The target is the type II secretion system protein GspE N-terminal domain-containing protein from Bacteria division TA06.

Target sequence: MAIRRKLLGDILVSTGAVQVGDLTMALETQKAMRSQGVEMRIGAILLEAGHIKRHQLDEALRLQGTVA

Starting minibinder sequence: SRRKMKAIMGLMRDLAKKYGLTKEETRELEGLARELIRKVKKGASKEEIEEVIRKMEKLVLAHAKTEDDARYIKMIFKGIRYLVREIIRELA

A model of the two together, with the target as the first chain:
């Protein structure tokens, strides 16, 4: 069975940095932006909305990079 | 930046449809979005730009039926503020 790389949003929820409901709304926001031809990273949306802090994003990115 | 400006207009049309703005309210929202783009292109102050964004947000928020609606609308407008900052940076 191949190990799949975890999505950044899932890591942020698992570390307690963001609630599932807020992640869901950020993903819908990303989808709305993408439908208009604009790609906005989920981490950027969550930072802009004030749902996460920079250090929480940095830790989640570090954890994502260590998943095999 | 032209793509980002078009995205702002498209997002306003999407919000108007999603939350059932009247024809007149939709025209008002689109007018505010055009005013926003004009002010950004002219190098208006951050305060002037923010005032237009707040008017747009307030108009849509008046149609929020649930707390979830209001949170989603606010998050979309956080995305709008991000796009505006990117447009300003690209025009600099």

All structures and changes in binding described here are computed predictions, not measurements.

Is changing the binder's Met75 to Arg and Arg85 to Lys harmful or helpful to the complex?

Very harmful, by prediction. In the starting design, Met75 nestles among the target's Met25, Ala26, Thr29 and Ile45, while Arg85 forms a salt bridge with its Glu48. The variant cannot be placed reliably on the target. A charge in that largely nonpolar patch is the likelier cause, though the two changes are not separated.

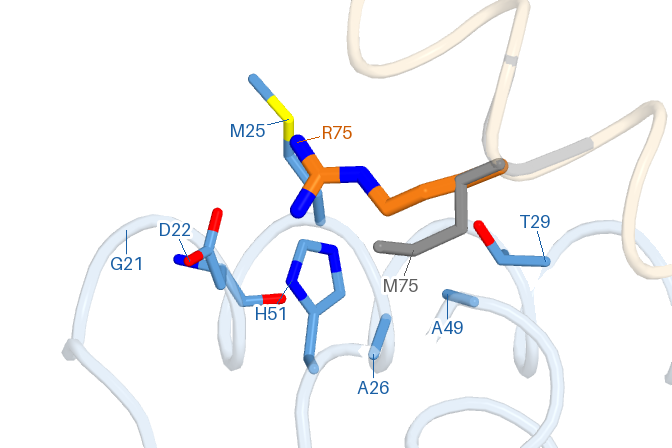
Met75 to Arg, overlaid on the earlier pose, with the old side chain gray, the new one orange, and target residues including Met25, Ala26 and Thr29 blue. These views use one predicted model apiece and draw its polar contacts as dashes; the description keeps to bonds found in a majority of the models.

Would Gly10 to Leu, Asp68 to Phe and Tyr72 to Phe hurt how this binder sticks to the target?

Yes, they are predicted to hurt badly. Originally, Gly10 grazes the target's Gln36, Asp68 rests on its Met25, and Tyr72 lies against its Glu28. All three positions become more hydrophobic, but no dependable complex emerges to show which change causes the trouble.

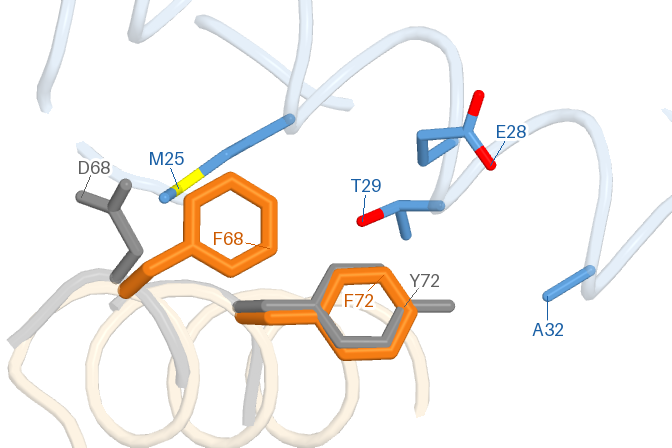
Tyr72 to Phe and Asp68 to Phe, beside the target's Met25, Glu28, Thr29 and Ala32.

A quick check on the binder's Lys4 to Ile, Tyr82 to Trp and Arg85 to His: gain, loss or wash?

A predicted loss. Trp82 covers the target's Met40 and Glu48 as tyrosine does, and Ile4 gives up only a faint contact with its Val38. Histidine is shorter than arginine and mostly uncharged, and the salt bridge to target Glu48 disappears, which may explain the decline.

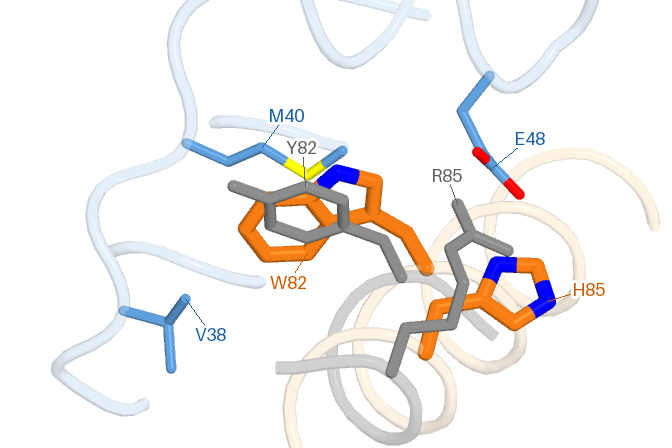
Tyr82 to Trp and Arg85 to His, with the target's Val38, Met40 and Glu48.

Are Met75 to Gln and Arg85 to Glu in the binder harmful or helpful?

Harmful, in the model. Gln75 still lies against the target's Met25 and Thr29 and reaches Ala49, but loses Ala26 and Ile45. Glu85 cannot pair with the like-charged target Glu48. Either change could outweigh the contact that binder Tyr72 gains with target Met25.

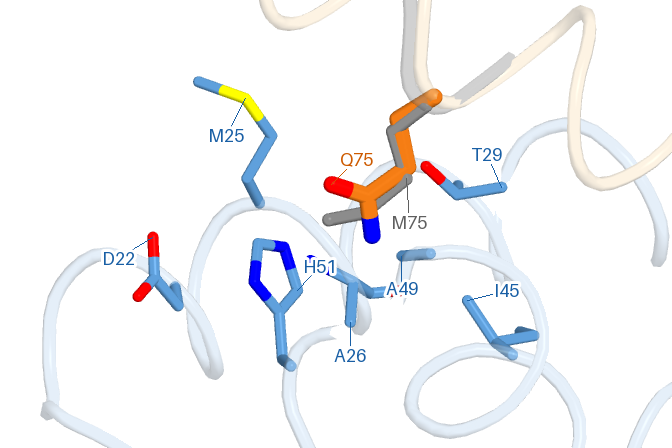
Met75 to Gln, among the target's Met25, Ala26, Thr29, Ile45 and Ala49.

Would Met9 to Ala and Asp68 to Lys weaken the binder's hold?

No, they are expected to help, and this variant becomes the best design so far. Position 9 has no lasting contact with the target in either form, and Lys68 touches target Met25 less than aspartate does. The contacts do not explain the gain, though a positive charge may suit the target's acidic Asp22 and Glu28.

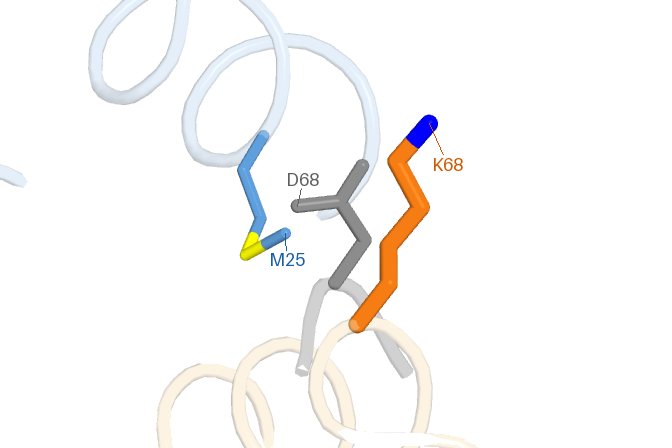
Asp68 to Lys, next to the target's Met25.

With Ala9 and Lys68 carried forward, are the binder changes Arg71 to Asp, Lys78 to Tyr and Gly79 to Trp a gain, a loss or a wash?

A computed loss, despite new contacts. Tyr78 hydrogen-bonds to the target's Glu48, and Trp79 spreads across its Thr29, Met33, Met40, Ile45 and Glu48. However, Asp71 nearly lets go of target Met25, and the binder's Met75 and Ile76 lose target Ala26 and Thr29, respectively. The added bulk may shift the helix.

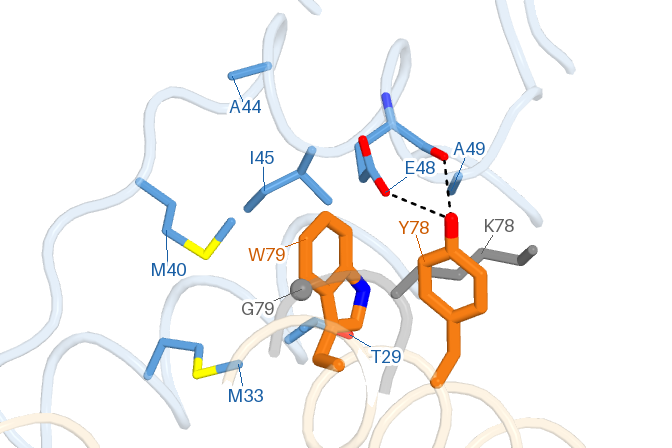
Gly79 to Trp and Lys78 to Tyr, facing the target's Met33, Met40, Ile45, Glu48 and Ala49.

Is it harmful or helpful to change the binder's Ala7 to His and Met75 to Ile?

The prediction is strongly harmful, with no trustworthy bound arrangement. In the best design so far, Ala7 sits against the target's Val38, and Met75 reaches its Met25, Ala26, Thr29, Ile45 and Ala49. Histidine may crowd the first site, while the shorter, branched isoleucine may fit the second poorly.

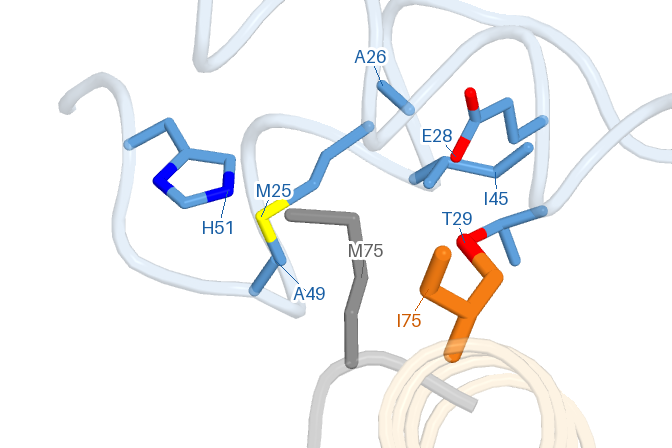
Met75 to Ile, with the target's Met25, Ala26, Thr29, Ile45 and Ala49.

Would Ile76 to Asn, Tyr82 to Leu and Leu83 to Met hurt the binder's grip?

No, the model suggests little effect, and the changes are not kept. Asn76 only brushes the target's Thr29, where isoleucine makes firm contact. Meanwhile Leu82 keeps target Met40, Ala44 and Glu48 and adds Ile45, and Met83 extends from target Met33 to Val38 and Met40. The gains and the loss may cancel.

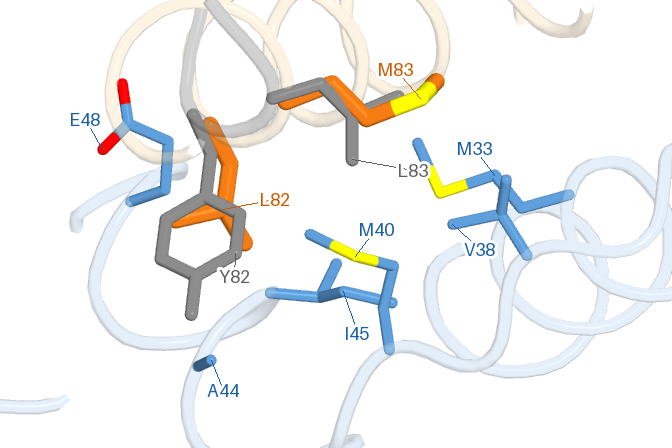
Tyr82 to Leu and Leu83 to Met, near the target's Met33, Val38, Met40, Ile45 and Glu48.

Gain, loss or wash for the binder's Leu59 to Ile, Gly79 to Met and Arg85 to Lys?

A large predicted gain, making this the best design so far. Where glycine hardly reaches the target, Met79 contacts its Met33, Met40, Ile45, Glu48 and Ala49. Lys85 preserves the salt bridge to target Glu48, and position 59 stays out of the interface. Binder Lys78 also gains a hydrogen bond to the backbone of target Ala49. Filling a nonpolar gap with flexible methionine is a plausible explanation, but that change is not tested alone.

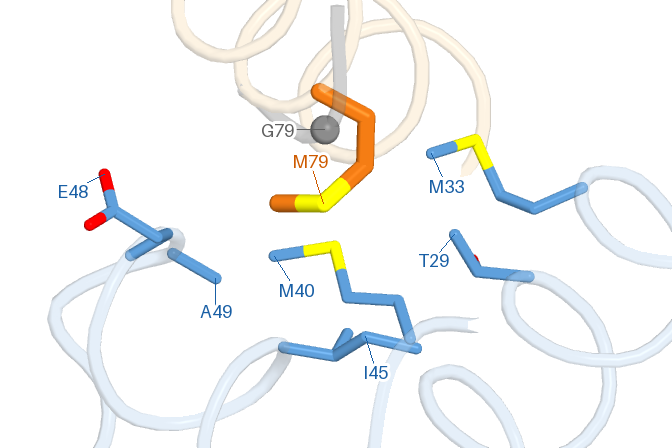
Gly79 to Met, among the target's Met33, Met40, Ile45, Glu48 and Ala49.

Building on that binder, are Lys6 to Gln, Gly10 to Leu and Tyr72 to Trp harmful or helpful?

They are computed to be very harmful. Positions 6 and 10 at most skim the target's Gln36. Trp72 keeps target Glu28 but trades Met25 for Thr29 and Ala32, which the binder's Ile76 and Leu11, respectively, stop contacting. The larger ring may be displacing its neighbors.

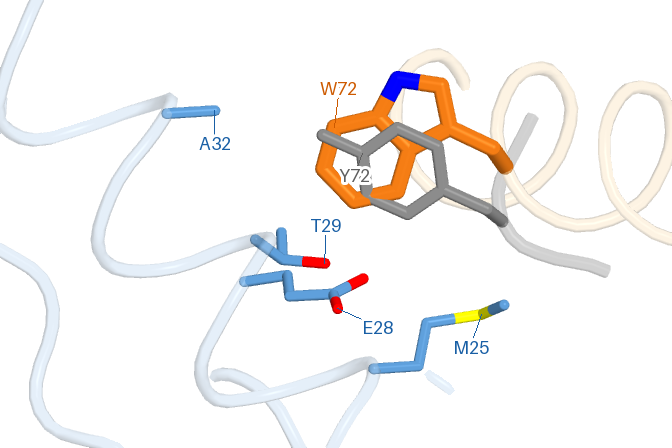
Tyr72 to Trp, beside the target's Met25, Glu28, Thr29 and Ala32.

Would Arg3 to His, Leu11 to Arg and Met75 to Trp hurt how the binder sticks?

Yes, a steep drop is predicted. Position 3 remains peripheral, Arg11 hydrogen-bonds to the backbone of target Ala32, and Trp75 adds target Asp22, Ile45 and His51 while leaving Thr29. Elsewhere the binder's Arg71, Ile76 and Leu83 all lose packing, which suggests that the bigger side chains keep their helix from settling.

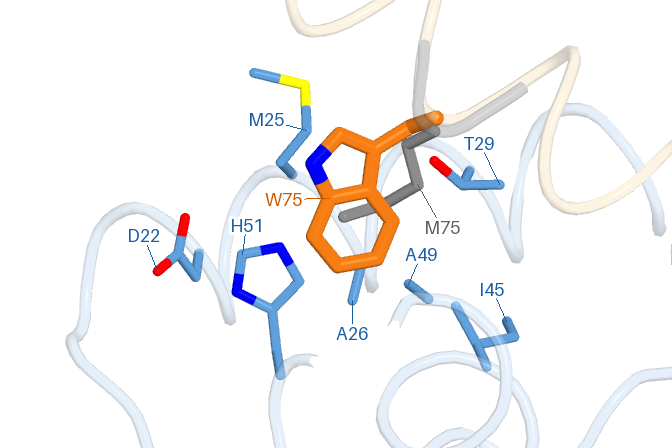
Met75 to Trp, with the target's Asp22, Met25, Ala26, Ile45, Ala49 and His51.

How about Arg3 to Tyr, Lys68 to Tyr and Tyr72 to Val in the binder: gain, loss or wash?

A wash, by prediction, so the best design so far stands. Tyr3, like arginine, scarcely meets the target's Gly37. Val72 retains target Met25 and Glu28, so a ring seems dispensable here. Tyr68 leans on the same methionine and hydrogen-bonds to the same glutamate, yet these added contacts bring no clear net benefit.

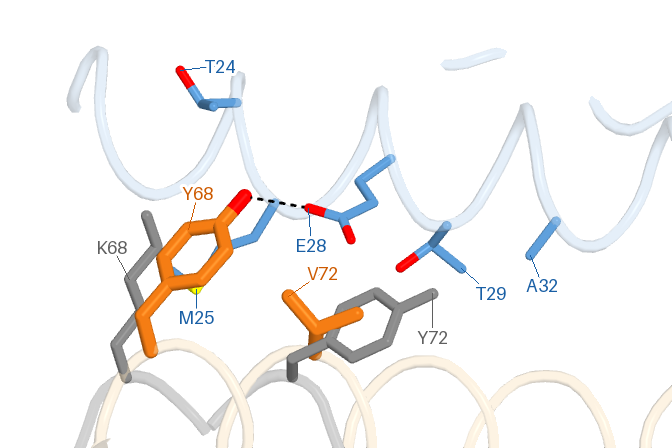
Tyr72 to Val and Lys68 to Tyr, near the target's Met25 and Glu28.

Do the binder changes Leu11 to Asn, Tyr72 to His and Met75 to Val harm or help the complex?

They harm it greatly in the model. Asn11 exchanges the target's Ala32 and Gln36 for Met33, His72 loses target Glu28, and Val75 loses target Met25 and Ala26. Binder Leu83 also comes away from target Met33. These smaller or more polar side chains probably leave the interface underfilled.

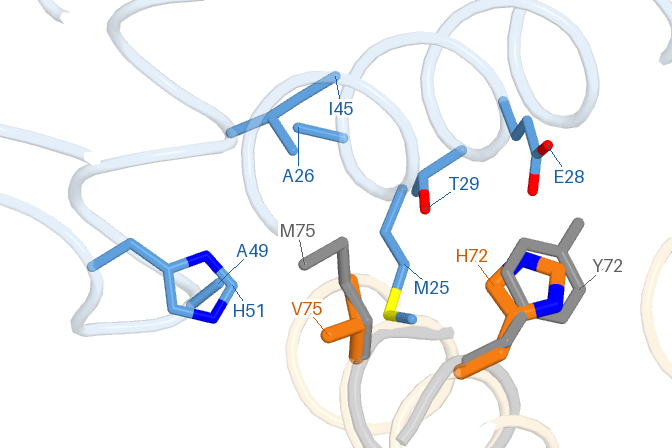
Met75 to Val and Tyr72 to His, facing the target's Met25, Ala26, Glu28, Thr29 and Ala49.

Would Leu11 to Glu and Met79 to Arg loosen the binder's hold?

Yes, a severe loss is expected, and the variant's placement is uncertain. Beforehand, Leu11 rests on the target's Ala32 and Gln36, and Met79 fills the space by its Met33, Met40 and Ile45. Burying charges at these sites is likely costly, even with target Glu48 near the arginine.

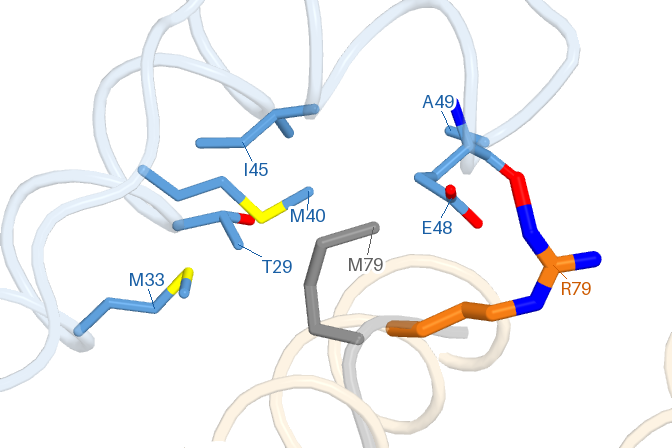
Met79 to Arg, among the target's Met33, Met40, Ile45 and Glu48.

A quick check on the binder's Tyr72 to Trp, Met75 to Phe and Lys78 to Tyr: gain, loss or wash?

A modelled loss. Phe75 keeps methionine's partners and adds the target's Ile45 and His51, but Trp72 makes only glancing contacts, and Tyr78 lacks the hydrogen bond to the backbone of target Ala49. Binder Met79 also slips off target Glu48 and Ala49. Together, the rings may be too bulky to seat well.

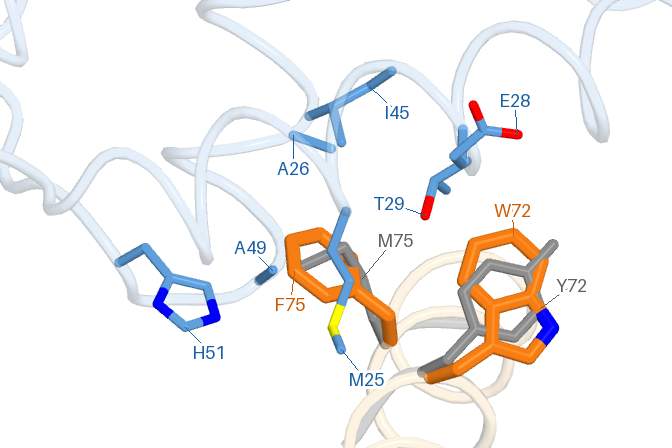
Met75 to Phe and Tyr72 to Trp, with the target's Met25, Glu28, Thr29, Ile45 and His51.

Are Val40 to Ile, Lys68 to Asp and Arg71 to Lys in the binder harmful or helpful?

Neither: the prediction is roughly neutral, and they are not adopted. Binder position 40 makes no steady contact, Asp68 grazes target Met25 as lysine does, and Lys71 takes over arginine's packing there. Restoring aspartate at no evident cost casts doubt on charge as the reason for the earlier gain with Ala9 and Lys68.

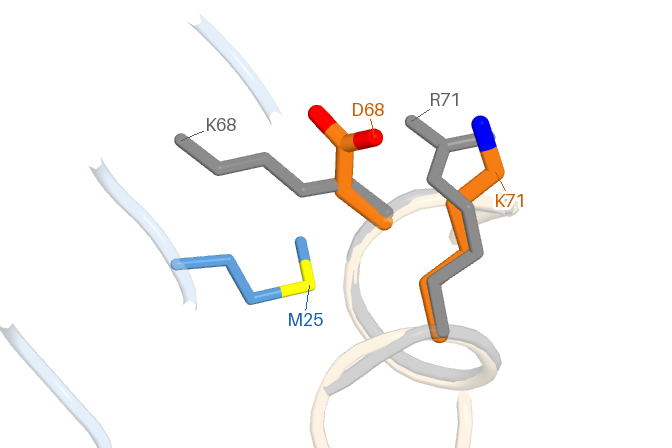
Arg71 to Lys and Lys68 to Asp, next to the target's Met25.

Which design comes out best overall?

It carries Met9 to Ala, Leu59 to Ile, Asp68 to Lys, Gly79 to Met and Arg85 to Lys. It is predicted to bind far better than the start, with a confidently modelled interface.

Final sequence: SRRKMKAIAGLMRDLAKKYGLTKEETRELEGLARELIRKVKKGASKEEIEEVIRKMEKIVLAHAKTEKDARYIKMIFKMIRYLVKEIIRELA

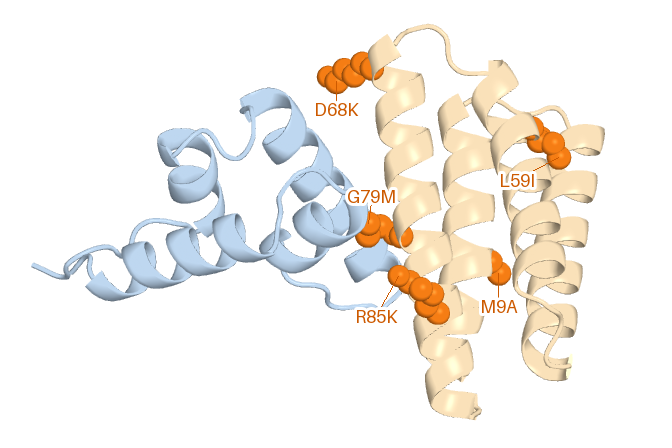
The whole final complex, with the target pale blue, the binder pale orange, and side chains that differ from the start as orange spheres.

What does this target want from a binder?

The predictions favor flexible, nonpolar side chains in the middle of the binder's fourth helix: Met75 against the target's Met25, Ala26, Thr29 and Ala49, and Met79 against its Met33, Met40 and Ile45. Around them, the binder's Arg71, Tyr72, Ile76, Tyr82 and Leu83 extend the packing, and each accepts a substitute in some roughly neutral variant. From the first helix, Leu11 adds a nonpolar contact with target Ala32 and Gln36.

At the edges, the favored designs keep Lys or Arg at binder position 85 to pair with target Glu48. The best one also has hydrogen bonds from Lys78 to the backbone of target Ala49 and from Asp14 to target Gln36.

The predictions disfavor every variant that replaces the binder's Met75, makes position 11 polar or charged, puts Trp at 72, or puts Trp or Arg at 79. Those changes all come in combinations, so individual blame is an inference. The broader pattern favors filling empty space while leaving neighbors seated, since large rings often gain contacts as others are lost nearby.